# Shaping a helical minibinder against FliT

The surface of FliT covered by this binder was almost entirely helical. Valines, leucines, a methionine and aromatic rings formed a greasy patch, with charged and polar side chains around it. An 88-residue minibinder laid two helices across that patch.

Target sequence: MATLEKQLYDANRAREVLENEVFIQVWADVEQELTKAWQESPARDVEGREKIFLTLQMLRKLHKAIQSTLDSGKLAEKELQHKKTLADRARGIWPQ

Starting binder: DEEDLEGLSPEERLEVLLEKLFEYWEIYEDFQEIAEEVFEEELREAEEGGNKKAAEEFLEIYEELRELFFRALVNRMRGEVEKFLEEN

Modelled complex:
Amino acid sequence: MATLEKQLYDANRAREVLENEVFIQVWADVEQELTKAWQESPARDVEGREKIFLTLQMLRKLHKAIQSTLDSGKLAEKELQHKKTLADRARGIWPQ
Amino acid sequence: DEEDLEGLSPEERLEVLLEKLFEYWEIYEDFQEIAEEVFEEELREAEEGGNKKAAEEFLEIYEELRELFFRALVNRMRGEVEKFLEEN
């Protein structure tokens, strides 16, 4: 129960960030800057292009981690509701 | 949004700008809190698995990305102020 509620809390925070227009724009700005740097880098600069690619890869890892936190909360919400439904049935005394 | 500025006094337009800048700062703080929790969880899992090298790598990347986000945010705040000054 406490673990499920923590997951819901974390997911709610993750949702607020992922859906915020300012965050979406800032994220796009960072990704665009890295993509532009890669596109404008000389093809012979293999080391520089690799560094840009690795940074983009890590940006995606972070986004995936935040999304995973949100997804975990969706699963936790379903589990909590299921437990609440079973408790209501078993007791028959749930007020509302 | 620029559509919300229609019909506003210069003082009211300044208040809208300030509210937008506060929102930018709030999202940065929320991002930091969530990202720290995400990386703390990964650090904990890596330490429990004995994978100290992976934990250190994620921490370095987190610090670099945090700085990139901060600079991108500040650039947008600066851009909003510059637009306000050009229009007023």
């Amino acid at each position: 129960m406490a673990t499920l509620e923590k997951q819901l809390y974390d997911a709610n925070r993750a949702r607020e960030v992922l859906e915020n227009e300012v965050f979406i724009q800032v994220w796009a700005d960072v990704e665009q800057e890295l993509t532009k740097a890669w596109q404008e880098s000389p093809a012979r600069d293999v080391e520089g292009r690799e560094k840009i690619f690795l940074t983009l890869q890590m940006l995606r890892k972070l986004h995936k981690a935040i999304q995973s936190t949100l997804d975990s909360g969706k699963l936790a919400e379903k589990e909590l509701q299921h437990k609440k439904t079973l408790a209501d049935r078993a007791r028959g005394i749930w007020p509302q | 949004d620029e559509e919300d500025l229609e019909g506003l006094s210069p003082e009211e337009r300044l208040e809208v700008l300030l509210e937008k800048l506060f929102e930018y700062w709030e999202i940065y703080e929320d991002f930091q809190e969530i990202a720290e929790e995400v990386f703390e969880e990964e650090l904990r899992e890596a330490e429990e698995g004995g994978n100290k090298k992976a934990a250190e790598e994620f921490l370095e990347i987190y610090e670099e990305l945090r700085e990139l986000f901060f600079r991108a945010l500040v650039n947008r705040m600066r851009g909003e102020v510059e637009k306000f000054l050009e229009e007023n």

All structures and binding effects described here were predicted by computation, and none was measured. Each mutant was compared with its parent, the best design up to that point.

## The second helix

Predicted binding verdict for R76Q in the binder: worsened. R76 had formed a salt bridge with target D29 and both touched and hydrogen-bonded to target Q25. Losing those links may have been the cost, but the mutant could not be placed reliably on FliT, so its contacts were unknown.

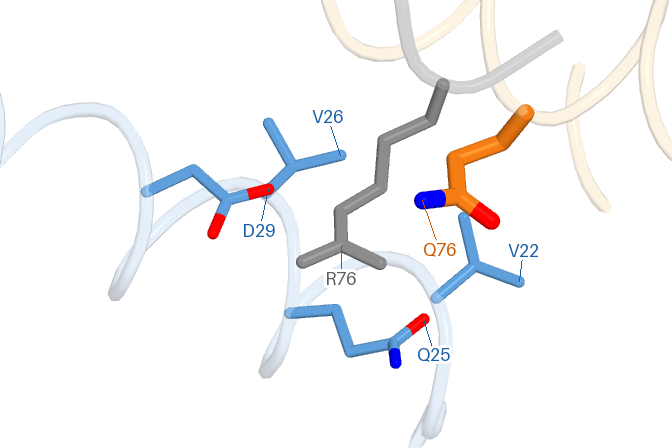
R76Q near target Q25 and D29, with the old side chain in gray, the new one in orange and target residues in blue. Dashes in these pictures mark polar contacts in a single prediction; the discussion ignores those that don't recur across predictions.

The L65F variant was no different from the parent in predicted binding. Leucine had rested against target M58, L59 and L62. Phenylalanine gave up M58 but reached target W27 and V30, suggesting that this greasy region could accommodate either shape.

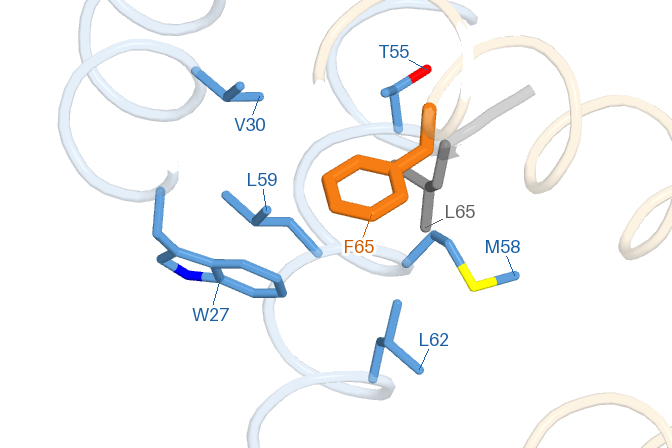
L65F among target W27, V30, M58, L59 and L62.

The mutant combining F58M, F69H and R76N kept its computed affinity. Binder position 58 had no lasting contact either way, and histidine at 69 held target V26 while trading F23 for V30. Asparagine at 76 lost target Q25 but hydrogen-bonded to D29, hinting that a neutral partner could serve that carboxylate, at least in this combination.

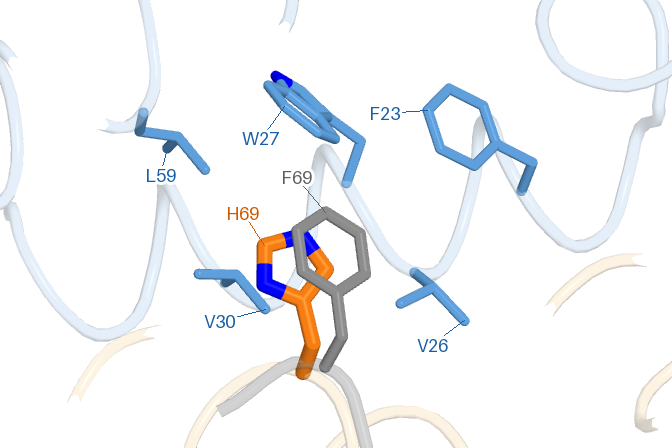
F69H beside target F23, V26 and V30.

## Along the flanks of both helices

E37R was likely neutral for binding, according to the prediction. The glutamate had no steady partner. Arginine formed a salt bridge with target D10 but also approached the positive K6 of FliT, so attraction and repulsion may have cancelled.

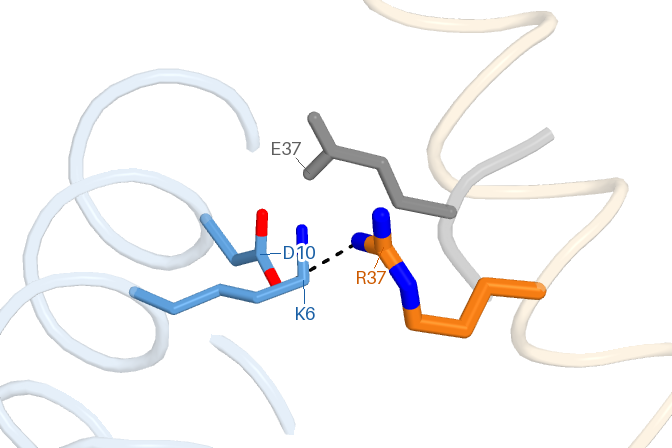
E37R near target K6 and D10.

Modelled binding under I61K was preserved. Lysine lay against target M58 as isoleucine had, and binder F58 now touched that methionine too. The hydrocarbon stem of lysine could plausibly stand in for a greasy side chain in this pose.

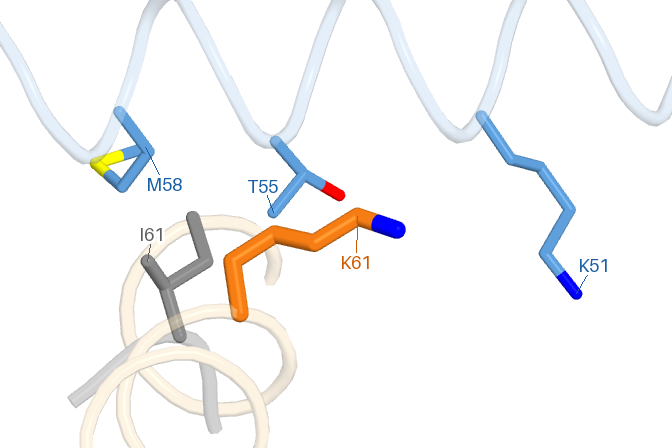
I61K with target K51, T55 and M58.

For I27Q, the predicted verdict on binding was steady. Isoleucine had touched target V17, N20 and F23, whereas glutamine retained only N20. The lost nonpolar contacts were apparently dispensable.

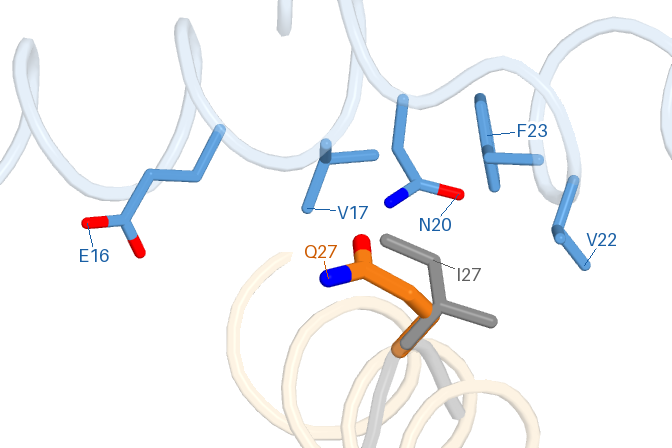
I27Q near target V17, N20 and F23.

The mutant carrying E42R, L65F and L73M was predicted to be a weaker binder than the parent. Beforehand, binder E42 had no stable contact, L65 sat in the greasy patch, and L73 grazed target V22 and V26. No trustworthy pose emerged to explain the loss. L65F had been tolerated alone, which pointed to the other changes or to the combination.

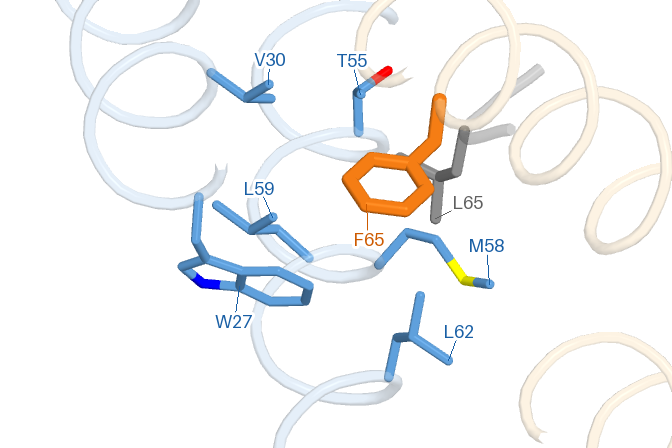
L65F with target W27, V30, T55, M58, L59 and L62.

The I61L variant held on to its predicted affinity. Leucine kept target M58 and added L54, while binder F58 also met the methionine. The extra contact brought no evident benefit.

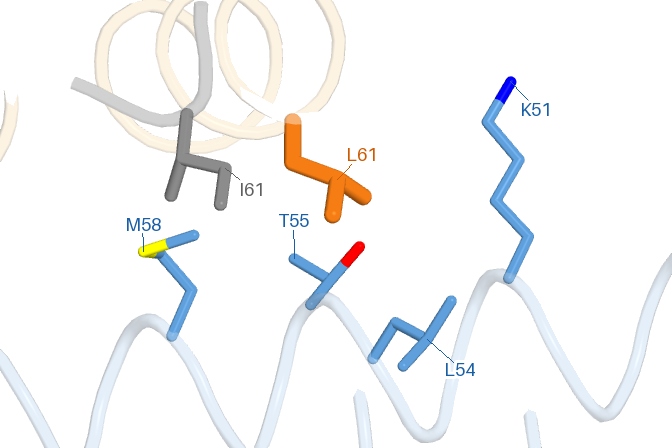
I61L beside target L54 and M58.

## The first helix, from target R13 to L62

Together, E23M, D30E and E37Q were expected to be neutral for binding. Binder position 23 still only brushed target N20, and position 37 remained without a partner. Glutamate at 30 kept the salt bridge with target R13 and the contact with V17. It also leaned on the arginine and, unlike aspartate, was not close to target E16.

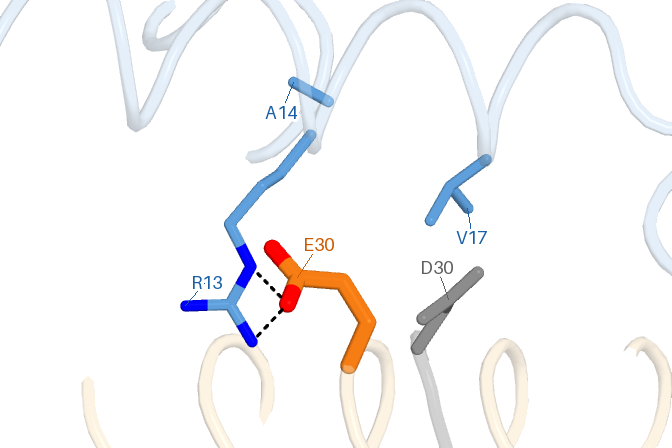
D30E with target R13, A14 and V17.

Predicted binding under D30T was greatly improved, and this mutant became the parent. Threonine stayed against target V17, giving up both the salt bridge with R13 and the like-charge approach to E16. Relief from that repulsion seemed an incomplete explanation, since the glutamate mutant had also avoided it. A small, uncharged, branched side chain may simply have fitted better, though the contacts did not account for the size of the gain.

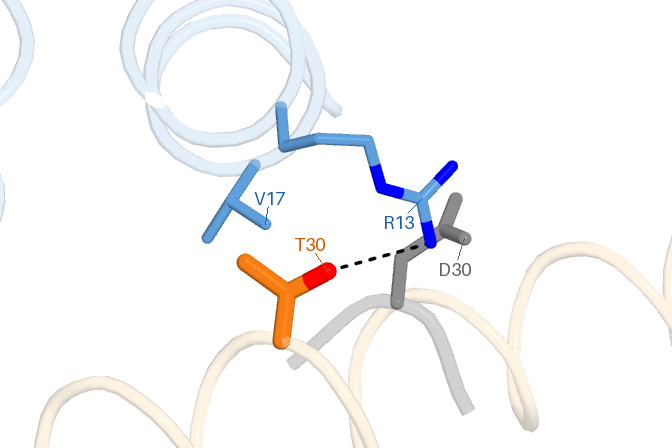
D30T beside target R13 and V17.

The computed verdict on A35G was that binding worsened. The alanine methyl group had nestled against target L62, which glycine hardly reached. Glycine also tends to destabilize helices, so both packing and backbone stability may have suffered.

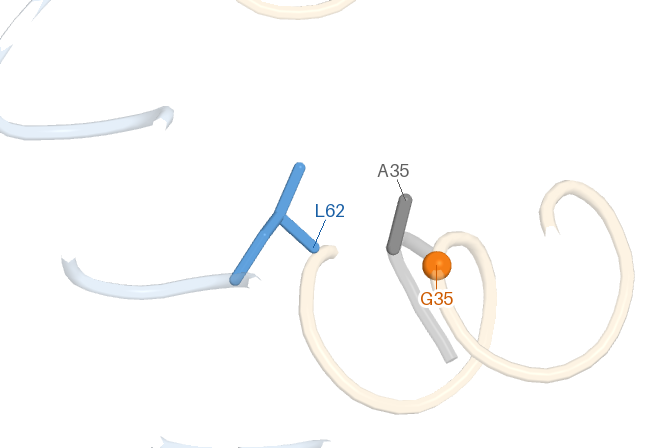
A35G opposite target L62.

## The charged rim at target E33 and K61

The variant with E23K, L68K and A72I was modelled as a far weaker binder than the parent. Lysine at 23 lost the hydrogen bond that E23 made to target N20 in this parent. Lysine at 68 kept target V30 and L34 and added a salt bridge with E33. Isoleucine at 72 pressed on target V26, D29, V30 and E33, where alanine had made only glancing contact. The lost bond, a charge beside greasy residues or crowding could each have been responsible.

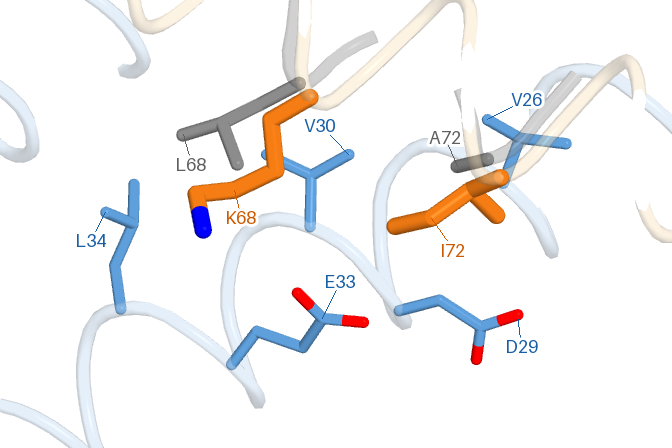
A72I and L68K against target V26, D29, V30, E33 and L34.

The E42D variant gained predicted affinity and became the parent, carrying D30T with it. Glutamate had both lain against target K61 and formed a salt bridge with it, and the shorter aspartate kept just the bridge. Elsewhere, binder Y62 picked up target M58, while binder F31 lost target W27. The benefit may have come from a small resettling of the interface.

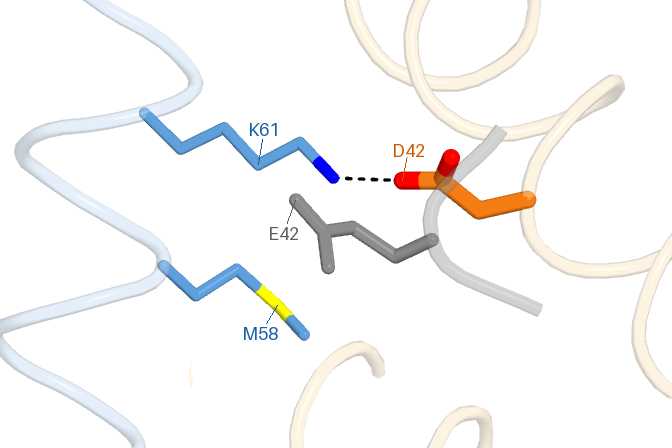
E42D near target M58 and K61.

## Around target V22 and F23

The combination of I27N, F31V and L73M was predicted to be beneficial for binding, and all three changes passed into the next parent. Asparagine at 27 kept target F23, exchanging E16, V17 and N20 for V22. Valine at 31 also kept target F23 but no longer reached L62, and methionine at 73 only skimmed target V26, where leucine had packed.

Nearby, binder E23 gained target V22, and binder Y24 gained target V26 and a hydrogen bond to Q25. Binder R76 lost its own hydrogen bond to that glutamine, and binder R71 lost a salt bridge with target E33. Smaller side chains may have let the first helix sit differently, but no single change could be credited.

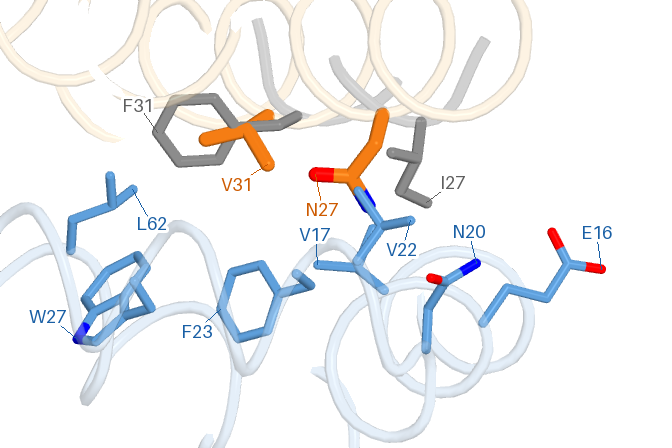
I27N and F31V with target V17, N20, V22, F23, W27 and L62.

## The target helix from K51 to M58

Computed binding under I61K, now made in this newer parent, was severely impaired. Isoleucine had come to touch target K51, L54, T55 and M58, and lysine kept only K51 and L54. Binder I34 and E37 also lost their hold on target R13. The same change had been harmless earlier, when lysine still reached the target methionine, so the position seemed to have grown more demanding as the interface shifted around it.

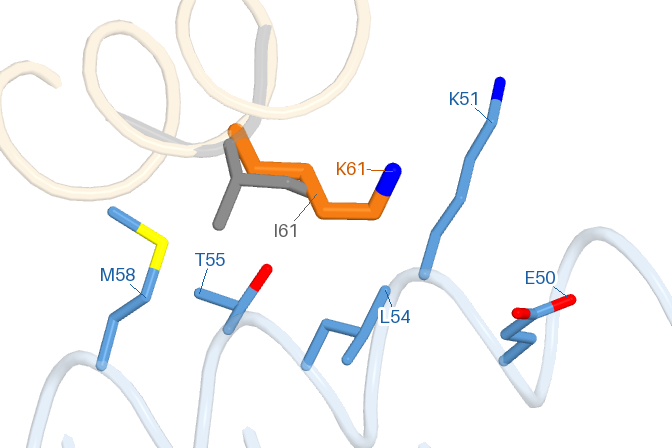
I61K among target K51, L54, T55 and M58.

Predicted binding verdict for E64L: steady. Glutamate and leucine alike only grazed target T55, so the added hydrophobic surface probably had little to rest against.

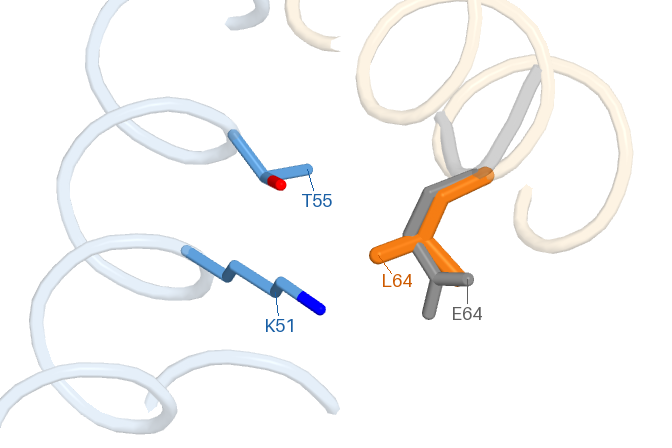
E64L near target K51 and T55.

## Between target R13 and I66

The I34D variant was predicted to bind far more weakly than the parent. Isoleucine had packed against target R13 and I66. Aspartate lost both and put its negative charge near target D10. Contacts further along the helix rearranged as well, with binder E23 and Y24 losing their hydrogen bonds to target N20 and Q25. Lost packing and charge repulsion plausibly unseated this helix together.

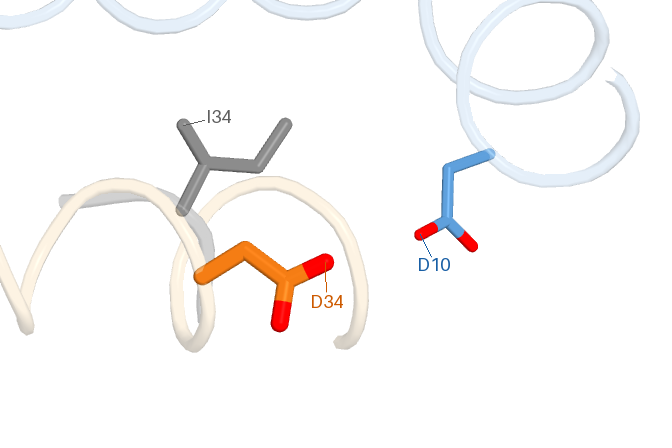
I34D near target D10, with the old binder laid onto the new pose.

## What FliT asked of a binder

The best design carried I27N, D30T, F31V, E42D and L73M. It was predicted to bind far better than the starting design, with a confidently modelled interface.

Final binder: DEEDLEGLSPEERLEVLLEKLFEYWENYETVQEIAEEVFEEDLREAEEGGNKKAAEEFLEIYEELRELFFRAMVNRMRGEVEKFLEEN

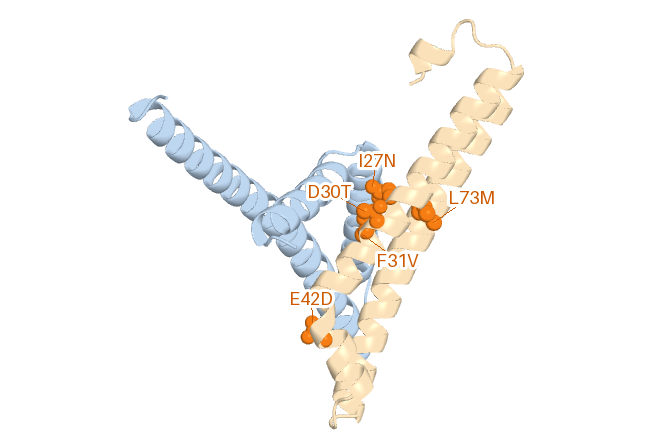
The final complex, with the target in pale blue, the binder in pale orange and side chains that differ from the start as orange spheres.

The predictions favored nonpolar side chains facing the target helix that bears M58, L62 and I66. The clearest cases were binder I34, the methyl group of A35, and an aliphatic residue at 61. Binder V38, F39, F58, Y62, L65, L68 and F69 completed the greasy face, with position 65 accepting either leucine or phenylalanine, while Y24 covered target V22 and V26.

Near target V17 and F23, the predictions preferred compact, uncharged residues: threonine at binder position 30 above all, and asparagine at 27 with valine at 31 as part of a combined change. At the rim, they favored a short acid at 42 facing target K61 and were consistent with keeping a partner for target D29 at 76.

The changes to avoid were aspartate at 34, glycine at 35, glutamine at 76, and lysine at 61 once that position was closely packed, along with the combinations E23K/L68K/A72I and E42R/L65F/L73M. Extra salt bridges did not reliably improve predicted binding, and the largest gain came from a change that gave one up.